The target is the bacterial Holliday junction resolvase RecU.

Target sequence: MVQDVRGKQLEKQIDHLIKWIDSIGYHGHKNHPKRLNDGKYIEGEPFDFEIFTPSYKCCFDTKECKSNRWSLENAKPHQVDYLKKCKNCGLDAFFLVYFFNYKRLVKFDVDLIIECLSNDVSSLGVDDGKEWKEIYDIKNKGKY

Starting binder: QVPKEEAKSFLRFFLSIEGDEIPDEYKEALRENASKMTVSQLFEALLFVELGDPSYEEFEEFIRKFQ

Backbone model:
């Protein structure tokens, strides 16, 4: 049976980035669903990815958007809650969304998501988020 | 210059995994311009190739904005 791989194209490319980060001696990790002995998945997986380098620590979930606006119903409550906890501990915590119509990768900070949900905002556009610029500096402290 | 060497390192790594699925002209353009790009910019260009399905003219215009 052909598996629907939509929503996993961004994950595949992010996984390549994660593996490269690991290969150069830093921490890149993809969280996977865990199974219980009865075959059930552990509910409440916190986030898909984490990156820890000397100058940048982040955790994030990835999403794909085929519309002009990303619906916030796709920011699941347990994902938001866990990302906020990580943000409180000093990590950069966000949703990373690829907009196919604009061919753009957009970072939405978890605090923006929480604010929008509190104000009954149901969606975000490409101009509501930011470019993921922090990755530019992965190796700026690499002269050890 | 250090971010540019990181971009070259990332590109070599990425192409070792995905290179057979990327047309040669796109790979050549990426190699020629990698020294002018950060890892993030290069990653966005690779996402455009992999997810955006561009024509070569569209791709060239896209990476020109990072110069």
């Amino acid at each position: 049976m052909v598996q629907d791989v939509r929503g996993k194209q961004l994950e595949k490319q992010i996984d390549h980035l994660i593996k490269w980060i690991d290969s150069i001696g830093y921490h890149g990790h993809k969280n996977h669903p865990k199974r219980l002995n009865d075959g059930k998945y552990i509910e409440g997986e916190p986030f898909d990815f984490e990156i820890f380098t000397p100058s940048y620590k982040c955790c994030f979930d990835t999403k794909e958007c085929k519309s002009n606006r990303w619906s916030l119903e796709n920011a699941k409550p347990h994902q938001v809650d866990y990302l906020k906890k990580c943000k409180n501990c000093g990590l950069d915590a966000f949703f990373l969304v690829y907009f196919f119509n604009y061919k753009r990768l957009v970072k939405f900070d978890v605090d923006l998501i929480i604010e929008c949900l509190s104000n009954d905002v149901s969606s975000l556009g490409v101009d509501d988020g930011k470019e993921w610029k922090e990755i530019y500096d992965i190796k700026n402290k690499g002269k050890y | 210059q250090v971010p540019k060497e990181e971009a070259k390192s990332f590109l070599r790594f990425f192409l070792s995994i995905e290179g057979d699925e990327i047309p040669d002209e796109y790979k050549e353009a990426l190699r020629e311009n990698a020294s002018k790009m950060t890892v993030s910019q290069l990653f966005e260009a690779l996402l455009f190739v992999e997810l955006g399905d561009p024509s070569y003219e569209e791709f060239e215009e896209f990476i020109r904005k990072f110069q």

All structures and binding effects described here, however plausible, are computed predictions and were not measured.

## Variant 1

Carrying F10Y, F13L and F43K, the binder was predicted to attach far less firmly, and no reliable pose emerged. Its F10 and F13 had both rested against the target's W20, while F43 lay among target residues Q13, I14, L17 and L105. Putting a charged lysine into that largely greasy patch was probably costly.

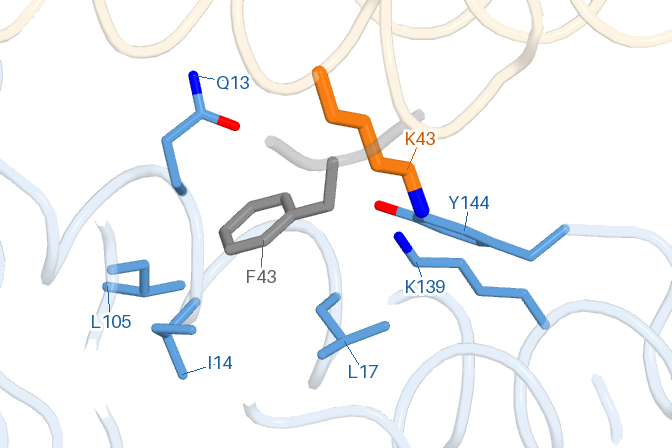
F43K near target Q13, I14, L17 and L105, with the old side chain gray, the new one orange and target residues blue. Throughout, dashed lines are the polar contacts of just the one model drawn; the discussion ignores those that don't recur across predictions.

## Variant 2

With F10L, E21D, Q41K and L47R, the modelled interaction was much weaker than the starting binder's and had no dependable pose. Binder L47 had nestled against the target's L10, Q13, Y98 and L105, an unlikely home for arginine's charge. F10L also removed a ring from beside target W20.

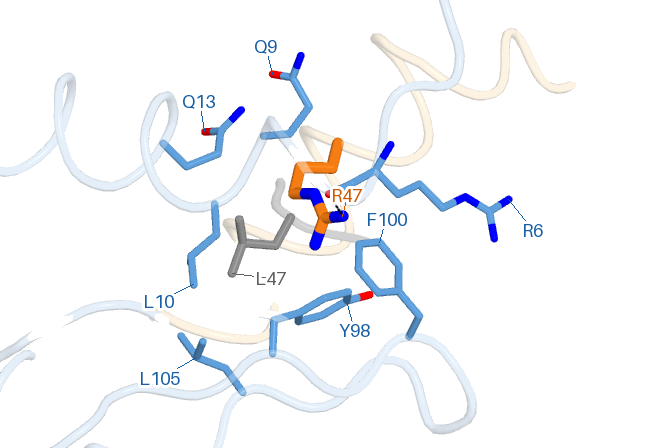
L47R among target L10, Q13, Y98 and L105.

## Variant 3

Predicted affinity rose with P3T and E18D, and this variant became the current lead. The shorter D18 kept the salt bridge to target K12 but lost the hydrogen bond to target H16, and binder E21 gained its own bridge to K12. T3 made no lasting contact. With several contacts lost elsewhere, the improvement has no clear explanation.

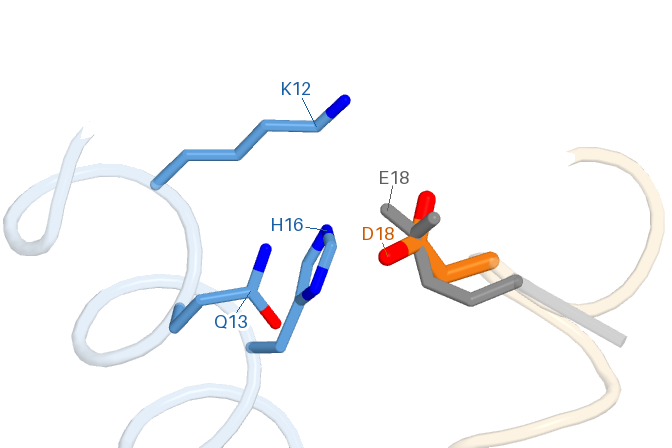
E18D beside target K12, Q13 and H16.

## Variant 4

F43A, E50K and L51Y gave a binder expected to hold far less firmly than the current lead, with no trustworthy pose. Alanine could hardly replace F43's packing on target Q13, I14 and L17. Tyrosine may also have crowded the space L51 had occupied beside target Y98 and F100.

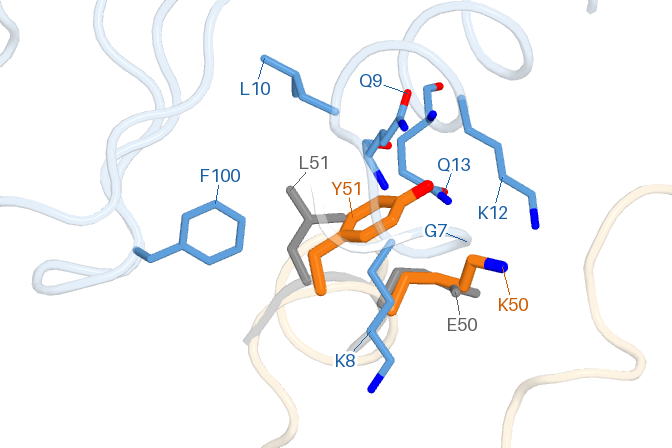
L51Y and E50K laid onto the earlier pose, near target Q9, L10, Q13 and F100.

## Variant 5

The computed interaction was much weaker with F10S, L47F and E50S, and the pose was uncertain. Serine removed the ring that had met target W20. Phenylalanine kept position 47 hydrophobic, but may have fitted poorly where leucine had touched target Q13, Y98 and L105.

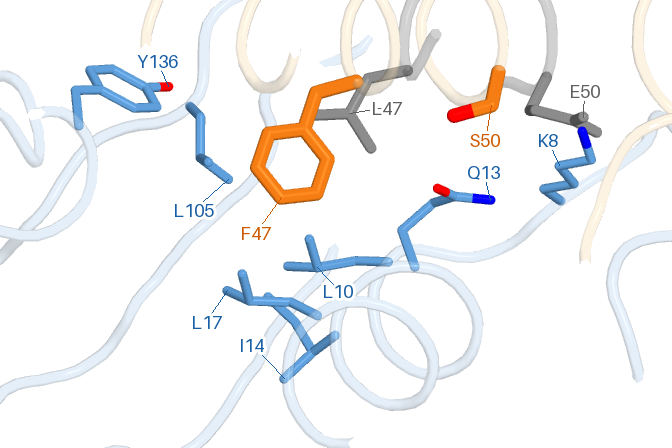
L47F and E50S near target L10, Q13 and L105.

## Variant 6

E6Q, E21K, Y26F and G52N raised predicted affinity, and all were carried forward. Where glycine had only grazed the target's Y98 and K103, N52 hydrogen-bonded to both, a plausible source of the gain. F26 stayed off the interface. The gain came despite Q6 losing a hydrogen bond to the backbone of target N140, and despite binder positions 18 and 21 both losing their salt bridges to target K12.

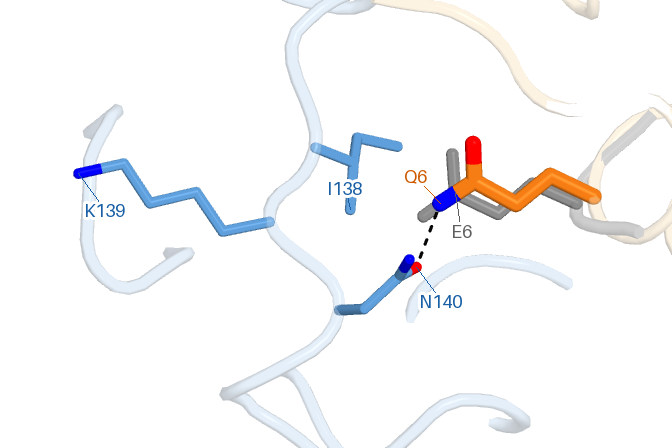
E6Q near target I138, K139 and N140.

## Variant 7

Carrying F13A, F14Q, F48R and L51A, the binder was predicted to attach far more loosely and found no reliable pose. Three rings disappeared at once: F13 from target K19, W20 and S23, F14 from target H16, and F48 from target K103, where arginine might also meet repulsion. L51A trimmed the side chain facing target Y98 and F100, but its share of the loss could not be separated.

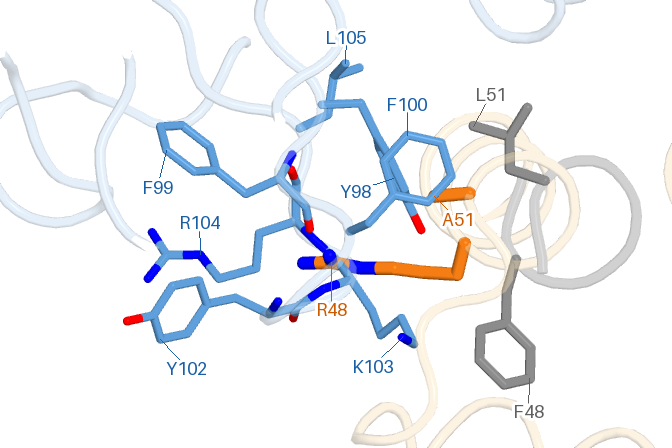
L51A and F48R laid onto the earlier pose, near target Y98, F100 and K103.

## Variant 8

F10W, F13M, F48E and L51F made the modelled interaction much weaker, leaving no credible pose. Both binder rings on target W20 changed, one growing and the other becoming a flexible chain, while position 51 grew bulkier beside target Y98 and F100. Any attraction between the new glutamate and target K103 was apparently not enough.

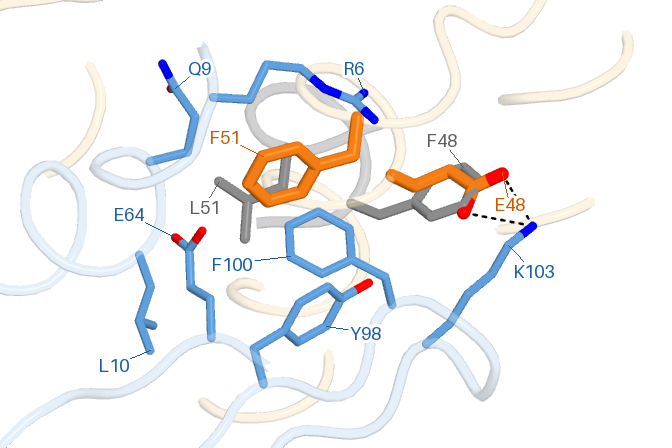
L51F and F48E near target Y98, F100 and K103.

## Variant 9

Predicted affinity was higher with D18E and E50M, which became part of the current lead. The longer E18 regained its salt bridge to target K12 and hydrogen bond to target H16. M50 lay against target Q13 as glutamate had, but without a charge. Binder Q6 and S9 also made new contacts with target W20. Since an earlier gain had included the reverse mutation, E18D, neither acid is clearly preferable.

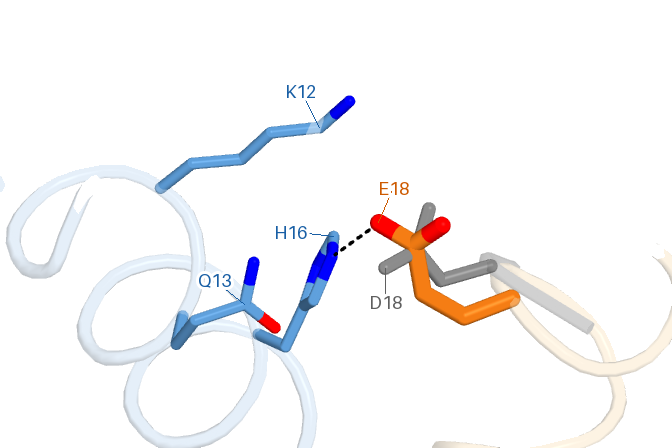
D18E beside target K12, Q13 and H16.

## Variant 10

With F10Y, F14W and S40T, the binder was expected to attach more firmly, and it took over as the current lead. Y10 preserved the packing on target L17 and W20, suggesting that the other mutations drove the loss in variant 1. W14 stayed against target H16 and added a hydrogen bond to target Q13, something phenylalanine's ring cannot donate. T40 traded a hydrogen bond to the backbone of target W132 for packing on target I135 and Y136.

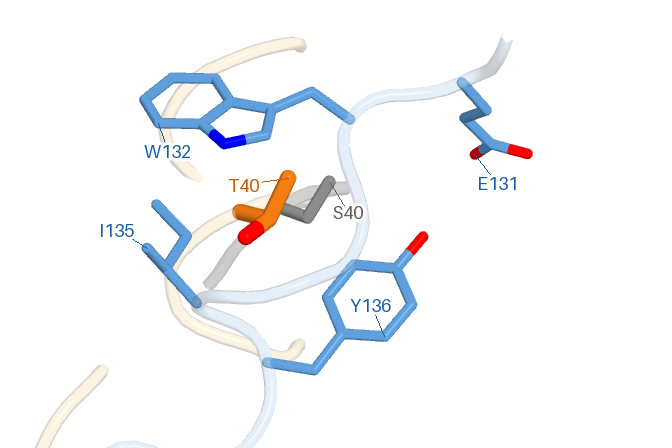
S40T beside target W132, I135 and Y136.

## Variant 11

Y10E, W14Y and E18D produced a much weaker computed interaction. Y14 and D18 both still touched target H16 and hydrogen-bonded to target Q13. E10, however, lost target L17 and placed a charge against target W20, making it the likeliest cause. Binder T38 and T40 also lost contacts with target Y136 and I135, respectively.

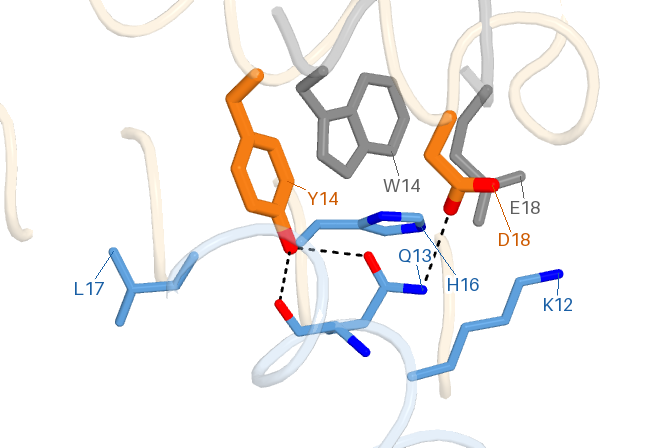
E18D and W14Y near target Q13, H16 and L17.

## Variant 12

Predicted affinity fell steeply with F13T and F48Q. Where F13 had covered the target's K19 and W20, the small threonine only brushed W20. Q48 replaced packing on target K103 with a hydrogen bond to its backbone, which seemingly could not make up for two lost rings.

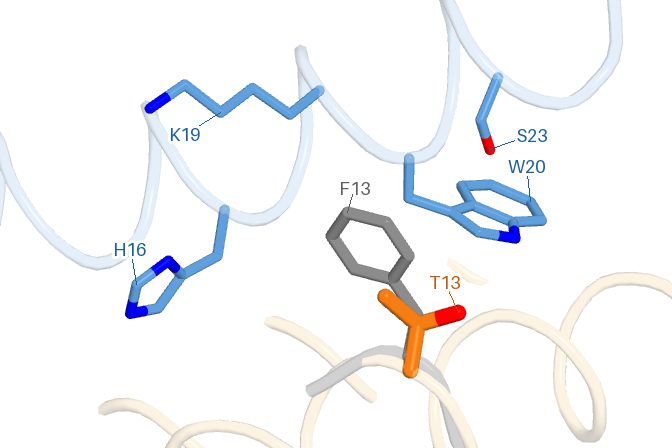
F13T near target K19 and W20.

## Variant 13

Carrying K21R, V39T and F48V, the binder was predicted to hold far less firmly. It also adopted a different pose, in which T39 and V48 had no steady target contact and R21 just grazed target Y136. A polar group in place of V39 on target W20, or the loss of F48's reach to target K103, may have unsettled the earlier arrangement.

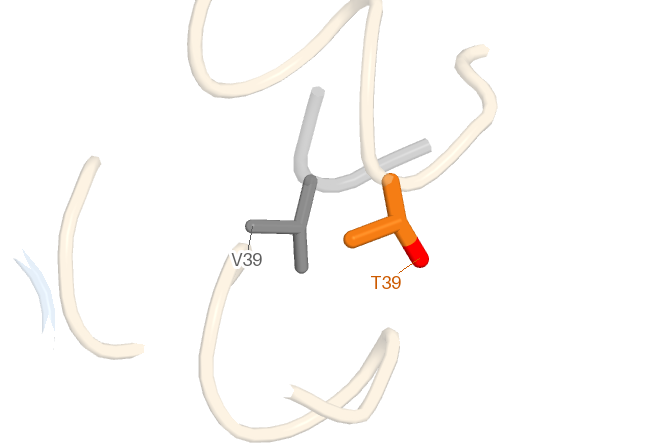
V39T with the old binder laid onto the new pose, where no target residue is close enough to draw.

## Variant 14

Q6I, F43G, L47E and M50R left a much weaker modelled interaction and no convincing pose. Glycine erased the side chain spanning target Q13, I14, L17 and L105, and could also destabilize the binder's helix. Glutamate brought a charge to where L47 had met target L10 and Y98. Either could plausibly account for the drop.

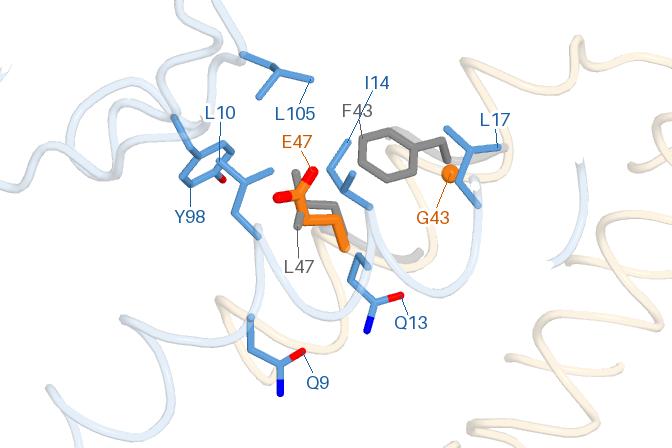
F43G and L47E laid onto the earlier pose, near target L10, I14, L17 and Y98.

## Variant 15

With Y10R and T40V, predicted affinity was far lower and the pose unresolved. Valine resembles threonine in shape, though it lacks the hydroxyl, so the change beside target I135 and Y136 was modest. Replacing the ring on target L17 and W20 with charged arginine seems the more probable cause.

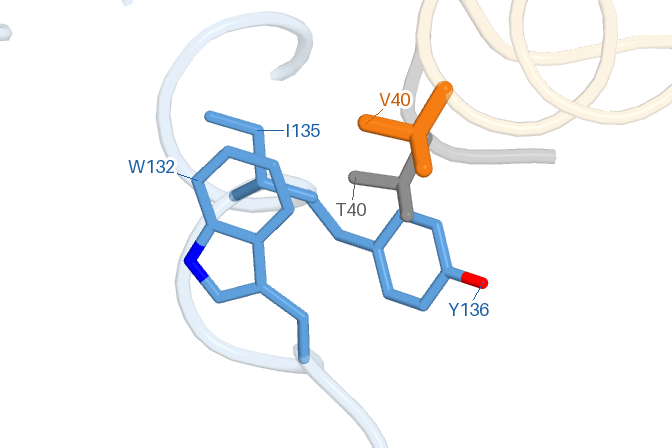
T40V beside target W132, I135 and Y136.

## Variant 16

T38S and L46V gave a binder expected to attach about as firmly as the current lead, so neither was kept. S38 touched target Y136 as threonine had, and V46 only skimmed target Q13 from a position with no steady contact before. Both sites seemed to tolerate a small trim.

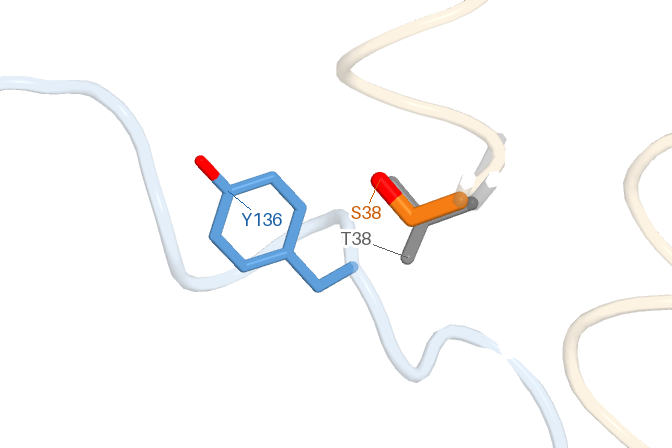
T38S beside target Y136.

## Variant 17

F13Y, E44Q and L51A strengthened the computed interaction, and all were carried forward. Y13 kept a ring against target K19 and W20. Q44 removed a negative charge close to target E131, probably easing repulsion. A51 still touched target Q9, Y98 and F100, while binder L47 gained contact with Q9, so L51A alone was unlikely to explain the loss in variant 7.

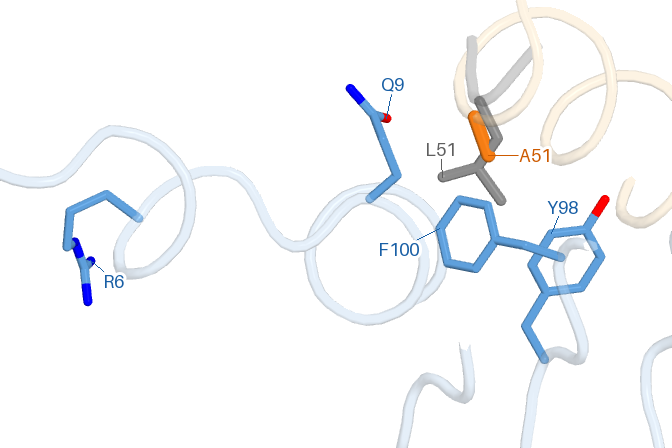
L51A near target Q9, Y98 and F100.

## Variant 18

Predicted affinity was about the same with Q6I and Q44L, and the current lead stayed. I6 kept target W20 and I138 and added Y136, but lost the hydrogen bond to I138's backbone. L44 settled against target L105, and binder E18 regained its bridge to target K12. These added contacts brought no clear benefit.

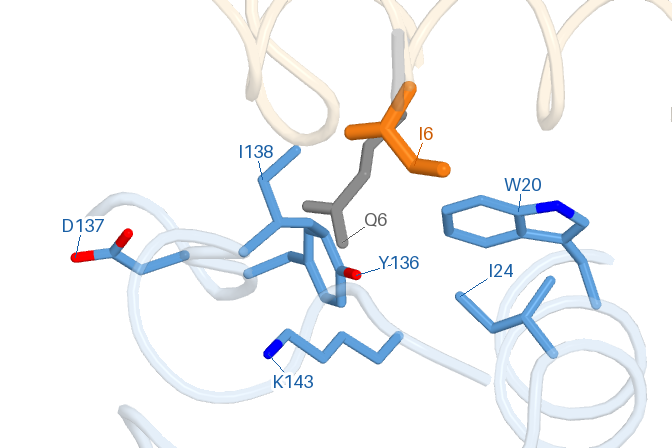
Q6I near target W20, Y136 and I138.

## What RecU wants from a binder

The best design was variant 17, predicted to bind far more strongly than the starting binder, with a confidently modelled interface.

Final binder: QVTKEQAKSYLRYWLSIEGDKIPDEFKEALRENASKMTVTQLFQALLFVMANDPSYEEFEEFIRKFQ

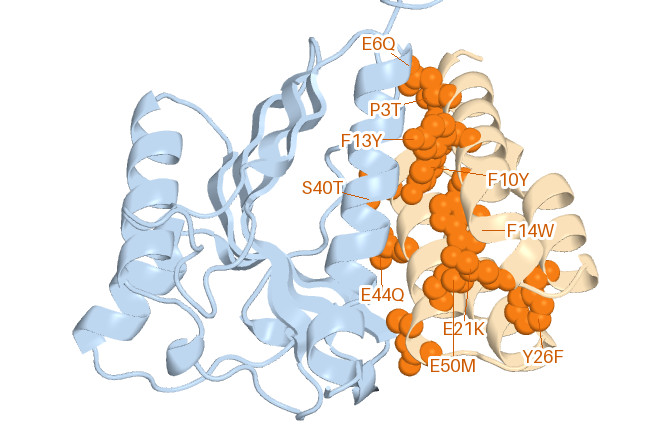
The final complex, with the target pale blue, the binder pale orange and side chains that differ from the start as orange spheres.

Mutations always came in groups, so preferences at single positions are inferences. On the binder's first helix, the predictions favor phenylalanine or tyrosine at 10 and 13, packed around target W20. They also favor a ring at 14, such as tryptophan, against target H16, with an acid at 18 beside it.

On the third helix, they favor F43 and L47 against the patch formed by target L10, Q13, I14, L17, Y98 and L105, flanked by V39 on target W20 and F48 on target K103. Around these, the gains came with threonine at 40, an uncharged residue at 44 near target E131, methionine at 50, and asparagine at 52 to hydrogen-bond with target Y98. Position 51 accepted leucine or alanine.

The predictions argue against charges at binder positions 10, 43 and 47, against losing the rings at 10, 13, 43 or 48, and against adding rings at 47 or 51. Salt bridges to target K12 came and went, and appeared less important than keeping the hydrophobic contacts well fitted.